# Substitutions in a minibinder against a VCBS repeat-containing protein

The surface that the binder covered on its target, a VCBS repeat-containing protein from a Gemmatimonadota bacterium, combined helical segments, strands and loops. Aromatic and aliphatic side chains lay there alongside polar groups. The binder was a helical protein of 93 residues.

Target sequence: MTSRAFLLPAVLVLLASTVRAQWASRSSAVPLWADSALTKAGFWAGYDFTSRVSPEIAYGDLDGDGLWDIALGIVDKAGRRHGVAIVNQIDRSVHILGAGKPLANGRVEFSDWSLAELLGYRAGVRVLDWHASGWFVWNGQTYVWVQDSE

Starting binder: GKKERRKIILKYIRKIIKALFELIRILIRLLKRKKGEDEEIEKDLGDVIKKAFKLLAQLKRYVRSKTLKQIIQKVAQLIFQIQDFAEILFAAN

The two are predicted to dock like this:
């Protein structure tokens, strides 16, 4: 137990650590745990964040575990193709949607999406780039494309 | 209609505020922790964070205004910052 004389130095160290951690993050809207997960997955070698994917970020329970996850607008460096990265909070796993990876409809990218609500509190990534669209949904192991019925 | 939805929104806002105060109290427990308390505090923190996100999800279902939707996003960011802060505190000796 820290005496009152040591609480101020401890708080200052923690605040400095928080500020230092925030400077290490590439975006103030991306928490350190998600930035760390991207780094550990090797994300920065092939991808960047981009403002050309709308929205740039959204939060919600994408894997259905009750904790909120993060979806981020991204671009692949090699082909300049747009998509979304999801970081699941529970296991810190990183999932790339589009951005050069084929969708089931033959396209390799998208730029307009929304966090779509599924039954209950679960969310998915709905792609809005074309009329007969679809969305990405957690299937228990990965995010899979689900085509909208017209 | 509108009166019932407003009443539900206010009720969830109050519950979310209470959950945020619970998170602050747990952070204070973590700052003042004694050896051997980490597992209990980590469990309690996890439980309250899940409760806070569940309440936030319920509030989101009833909110229609852009302003309240933005506030929900900012509260989620606050919860994420609390998680980051707690991870730093757990790593400290």
């Amino acid at each position: 137990m820290t005496s009152r004389a040591f609480l101020l130095p401890a708080v200052l160290v923690l605040l400095a650590s928080t500020v230092r951690a925030q400077w290490a993050s590439r975006s103030s809207a991306v928490p350190l745990w998600a930035d760390s997960a991207l780094t550990k997955a090797g994300f920065w070698a092939g991808y960047d964040f981009t403002s050309r994917v709308s929205p740039e970020i959204a939060y919600g329970d994408l894997d259905g575990d009750g904790l909120w996850d993060i979806a981020l607008g991204i671009v692949d460096k090699a082909g300049r193709r747009h998509g979304v990265a999801i970081v699941n909070q529970i296991d810190r796993s990183v999932h790339i949607l589009g951005a050069g990876k084929p969708l089931a409809n033959g396209r390799v990218e998208f730029s307009d999406w929304s966090l779509a609500e599924l039954l209950g509190y679960r969310a998915g990534v709905r792609v809005l780039d074309w009329h007969a669209s679809g969305w990405f949904v957690w299937n228990g192991q990965t995010y899979v494309w689900v085509q909208d019925s017209e | 209609g509108k009166k019932e939805r407003r009443k539900i929104i206010l009720k969830y806002i109050r519950k979310i505020i209470k959950a945020l105060f619970e998170l602050i109290r747990i952070l204070i427990r973590l700052l003042k922790r004694k050896k051997g308390e980490d597992e209990e505090i980590e469990k309690d923190l996890g439980d309250v964070i899940k409760k806070a996100f569940k309440l936030l999800a319920q509030l989101k279902r009833y909110v229609r205004s852009k302003t309240l939707k933005q506030i929900i996003q900012k509260v989620a960011q606050l919860i994420f910052q609390i998680q980051d802060f707690a991870e730093i505190l757990f790593a400290a000796n």

All structures and changes in binding came from computation, not measurement. Each variant was compared with the parent sequence, the best design up to that point. Substitutions were always in the binder, and the target's residues are identified as such.

## F80->L

F80->L was predicted to be very harmful. On helix 3, F80 had lain against the target's P31, W33, Y59, W68 and I70, and with leucine no reliable pose emerged. The shorter, branched side chain probably could not span this broad nonpolar patch.

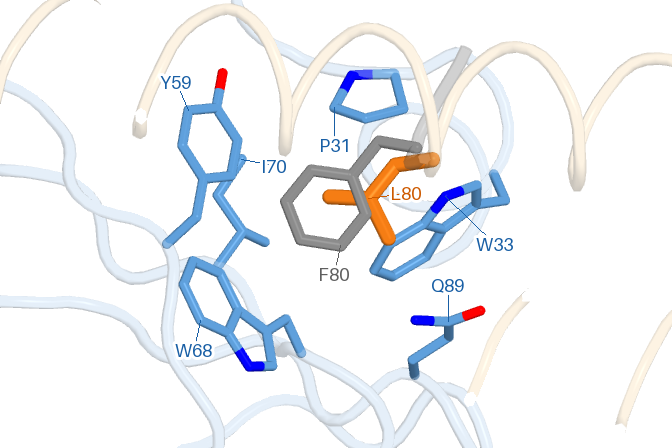
F80->L near target P31, W33, Y59, W68 and I70, with the old side chain in gray, the new one in orange and target residues in blue. Here and below, any dashes link polar atoms that lie close in one sampled model; the discussion ignores those that don't recur across predictions.

## V63->A

V63->A was expected to help. Neither side chain at this loop position kept steady contact with the target, but binder F85 gained packing against target L15 and T18. Any benefit was presumably indirect. The variant became the parent sequence.

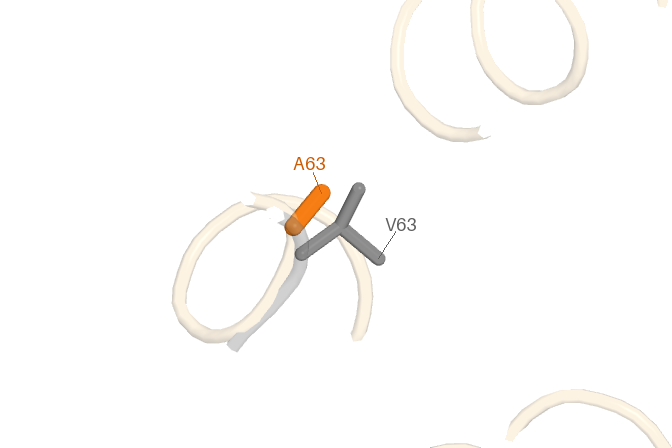
V63->A, with the old binder overlaid on the new pose and no target residue near enough to draw.

## Q83->N

Q83->N, in helix 3, was computed to be unfavorable. Both amides formed a hydrogen bond to target Q89, so no lost contact accounted for the result. Asparagine, shorter by a methylene group, may have made that bond with poorer geometry.

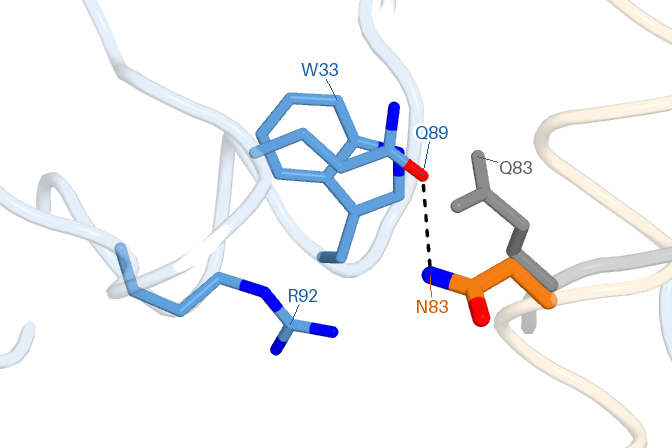
Q83->N beside target W33, Q89 and R92.

## K50->Q and D84->W

Together, K50->Q and D84->W were expected to hurt badly. On helix 2, K50 had rested against target L67, whereas glutamine only grazed target D65 and G66. On helix 3, tryptophan packed against target L32 and W33 but lost the hydrogen bonds that D84 had made to their backbone. Binder F85 also left target T18. Either substitution could have been responsible.

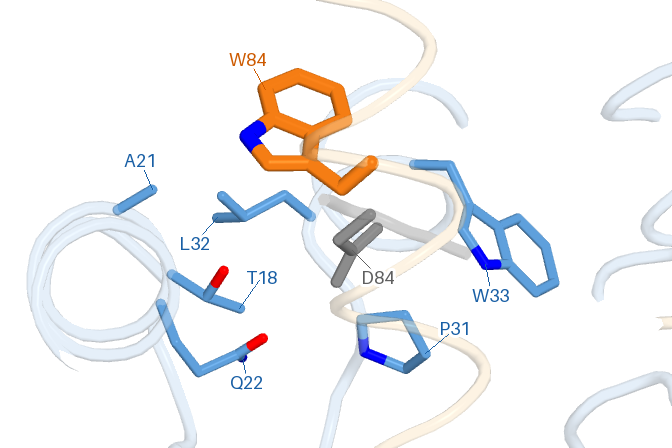
D84->W near target Q22, P31, L32 and W33.

## Q77->P and E87->L

The helix 3 pair Q77->P and E87->L was computed to be strongly unfavorable, and the binder could not be placed with confidence. Q77 had both packed against and hydrogen-bonded to target Y59, while E87 had formed a salt bridge with target R92. Proline tends to disrupt helices and leucine cannot pair with a charge, so both were plausible causes.

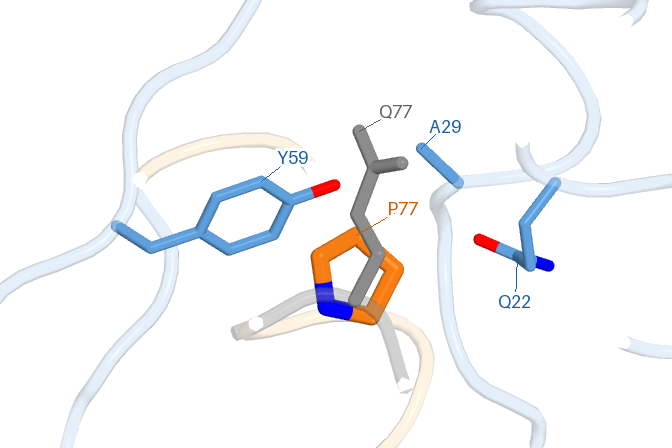
Q77->P near target Q22, A29 and Y59.

## R61->Q

R61->Q, in helix 2, was predicted to be harmless, though no improvement. Both residues merely brushed target E117, suggesting that the positive charge contributed little. Binder D84 gained contact with target P31, while binder F85 lost target L15 and T18. The parent sequence was kept.

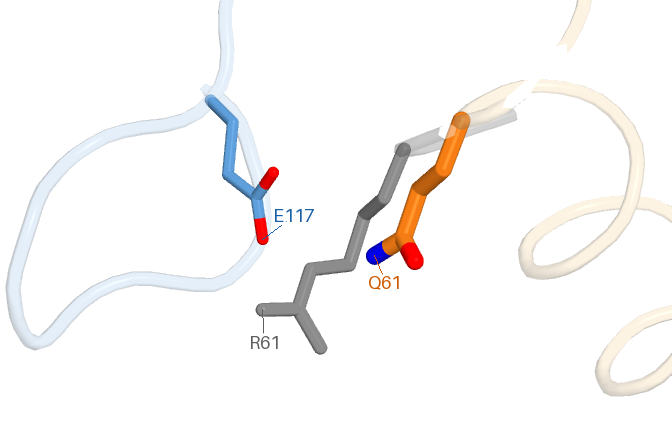
R61->Q beside target E117.

## G46->M and I71->L

The variant with G46->M and I71->L was expected to be a stronger binder. G46 on helix 2 had made no lasting contact, whereas methionine reached target L67, a natural partner for its nonpolar chain. Position 71 on helix 3 had no steady contact before or after. The new packing, or methionine's greater helix propensity, could explain the gain, but neither substitution was tested alone. Both were carried forward.

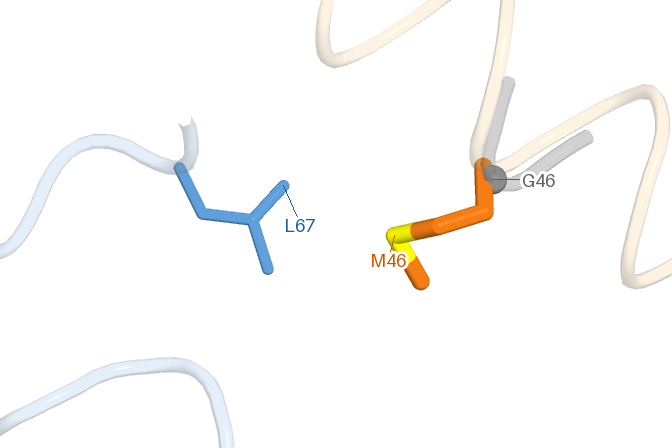
G46->M beside target L67.

## I72->D

I72->D, in helix 3, was predicted to be highly harmful. Isoleucine had only skimmed target W68 in the parent sequence, while aspartate pressed against it. Binder Q73 gained a hydrogen bond to the backbone of target Y59, but binder Q77 lost its own bond to that residue. Stripping water from a carboxylate beside an aromatic ring probably cost more than the closer contact returned.

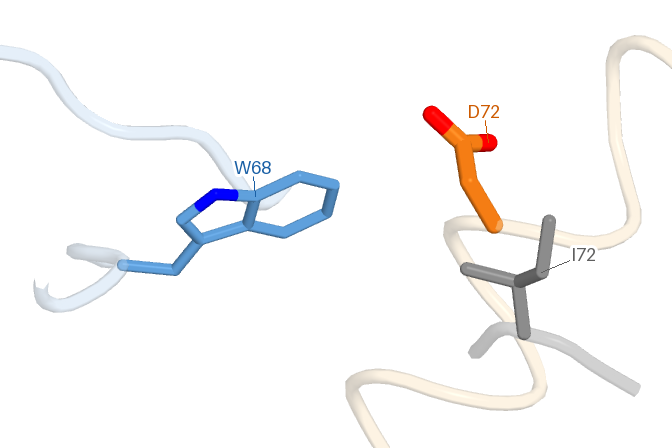
I72->D beside target W68.

## F53->L

F53->L, in helix 2, was expected to give a much weaker binder. Like phenylalanine, leucine packed against target L67 and W68, and binder L31 even gained contact with target V11. The contacts alone did not explain the loss, although a broad, flat ring may have fitted this surface more closely.

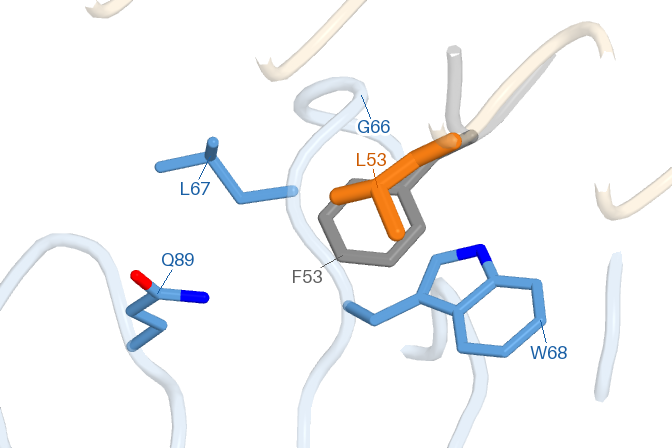
F53->L near target G66, L67, W68 and Q89.

## F53->K

F53->K was computed to be highly unfavorable. In place of the ring's packing against target L67 and W68, no dependable pose was found. Lysine lacked the flat face and brought a charge to a nonpolar site, which likely compounded the mismatch.

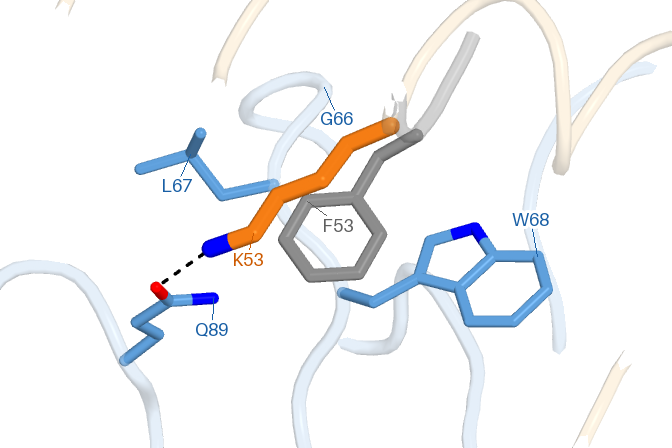
F53->K near target G66, L67, W68 and Q89.

## I49->T

I49->T, in helix 2, was predicted to be helpful. Isoleucine and threonine each made only glancing contact with target L67, so the contacts left the gain unexplained. A smaller, more polar residue may have suited the rim of the interface. This variant became the parent sequence.

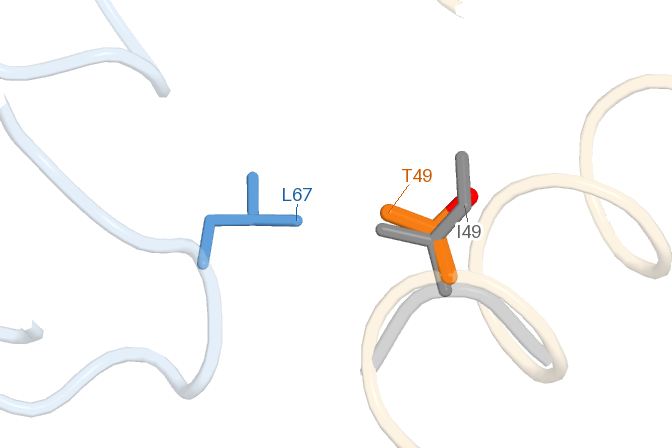
I49->T beside target L67.

## A57->G

A57->G, in helix 2, was computed to be about neutral. Both residues sat at the fringe of target W68, where the alanine methyl group apparently added little. The substitution was not retained.

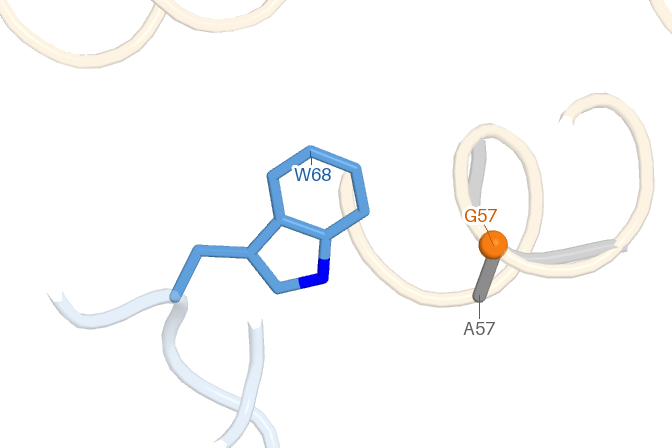
A57->G beside target W68.

## A76->V and D84->Q

Combining A76->V and D84->Q in helix 3 was expected to hurt considerably. Valine kept alanine's contacts with target Y59 and W68, but binder F80 lost target I70, perhaps through crowding. Glutamine stayed against target L32 without the aspartate's hydrogen bonds to the backbone of target L32 and W33. Those bonds had also vanished with W84, but both variants carried a second substitution, leaving the cause uncertain.

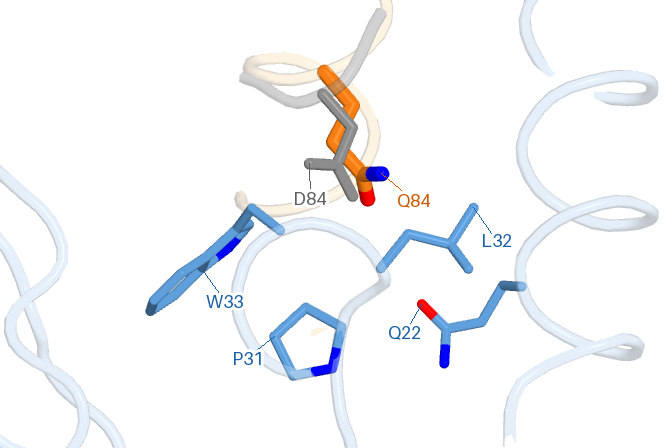
D84->Q near target Q22, P31, L32 and W33.

## F53->L in the T49 background

F53->L, now in a parent sequence containing T49, was again predicted to be very harmful. Leucine still touched target L67 and W68. The repeated result supported the inference that the ring's size and shape mattered beyond simply reaching those residues.

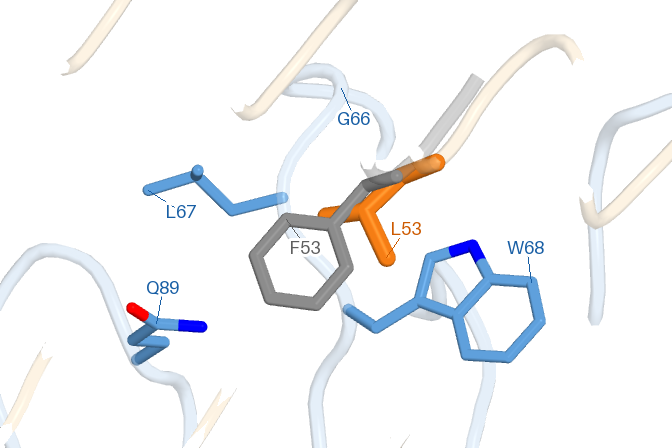
F53->L among target G66, L67, W68 and Q89.

## F80->Q

F80->Q was expected to yield a far weaker binder. Phenylalanine had been nestled among target P31, W33, Y59, W68 and I70, and the glutamine variant had no credible pose. A polar amide was probably a poor occupant of so hydrophobic a site.

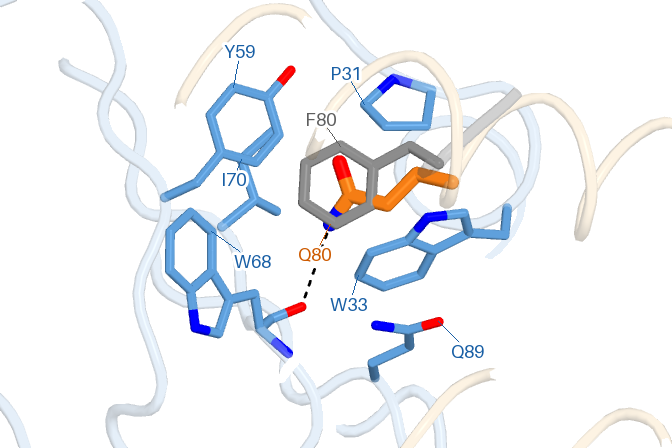
F80->Q near target P31, W33, Y59, W68 and I70.

## Q77->L and F80->M

Q77->L with F80->M was predicted to leave binding about the same. Leucine gave up the hydrogen bond to target Y59 but packed against it and target A29. Methionine kept the contacts of F80 except for target I70. The pose shifted, with binder Q73 bonding to the backbone of target Y59 and binder D84 meeting target P31.

Long, flexible and nonpolar, methionine may have covered the patch in a way that leucine and glutamine could not, although L77 may also have compensated. The parent sequence was kept.

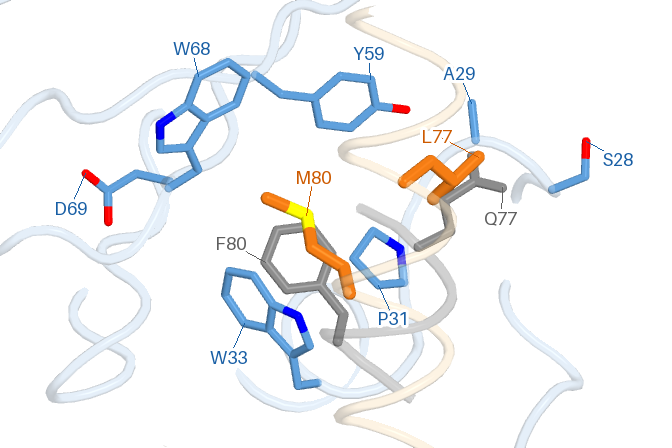
Q77->L and F80->M near target A29, P31, W33, Y59 and W68.

## The resulting design

The best design carried V63->A, G46->M, I71->L and I49->T. It was expected to be a much stronger binder than the starting sequence, and its interface was modelled with confidence.

Final binder: GKKERRKIILKYIRKIIKALFELIRILIRLLKRKKGEDEEIEKDLMDVTKKAFKLLAQLKRYARSKTLKQLIQKVAQLIFQIQDFAEILFAAN

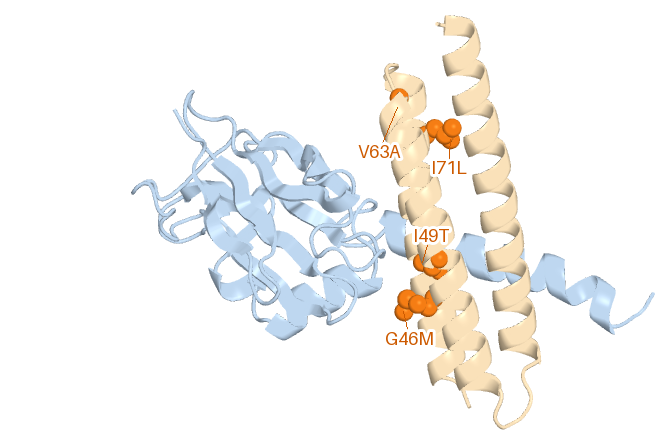
The final complex, with the target in pale blue, the binder in pale orange and side chains that differ from the start as orange spheres.

## What the target wants from a binder

The predictions favored nonpolar coverage of target W68 and its neighbors, carried by binder helices 2 and 3. Position 53 preferred phenylalanine over leucine or lysine. Position 80 suited phenylalanine, with methionine tolerated alongside L77. Binder L56, I72 and A76 completed the packing around target W68, while F85 met target L14 and L15.

Around this core, the favored design kept Q77 bonded to target Y59, Q83 to target Q89, D84 to the backbone of target L32 and W33, and E87 to target R92. Binder K50 bonded to the backbone of target D65. Of these positions, only 83 was tested alone, and it preferred the longer amide. The bond from Q77 appeared dispensable in one combination.

The predicted gains came at the margins or away from the target, with M46 and L71 together, T49 and A63. The predictions argued against leucine or glutamine at 80, losing the ring at 53 and aspartate at 72. With less certainty, they also disfavored proline at 77 and giving up the backbone hydrogen bonds of D84.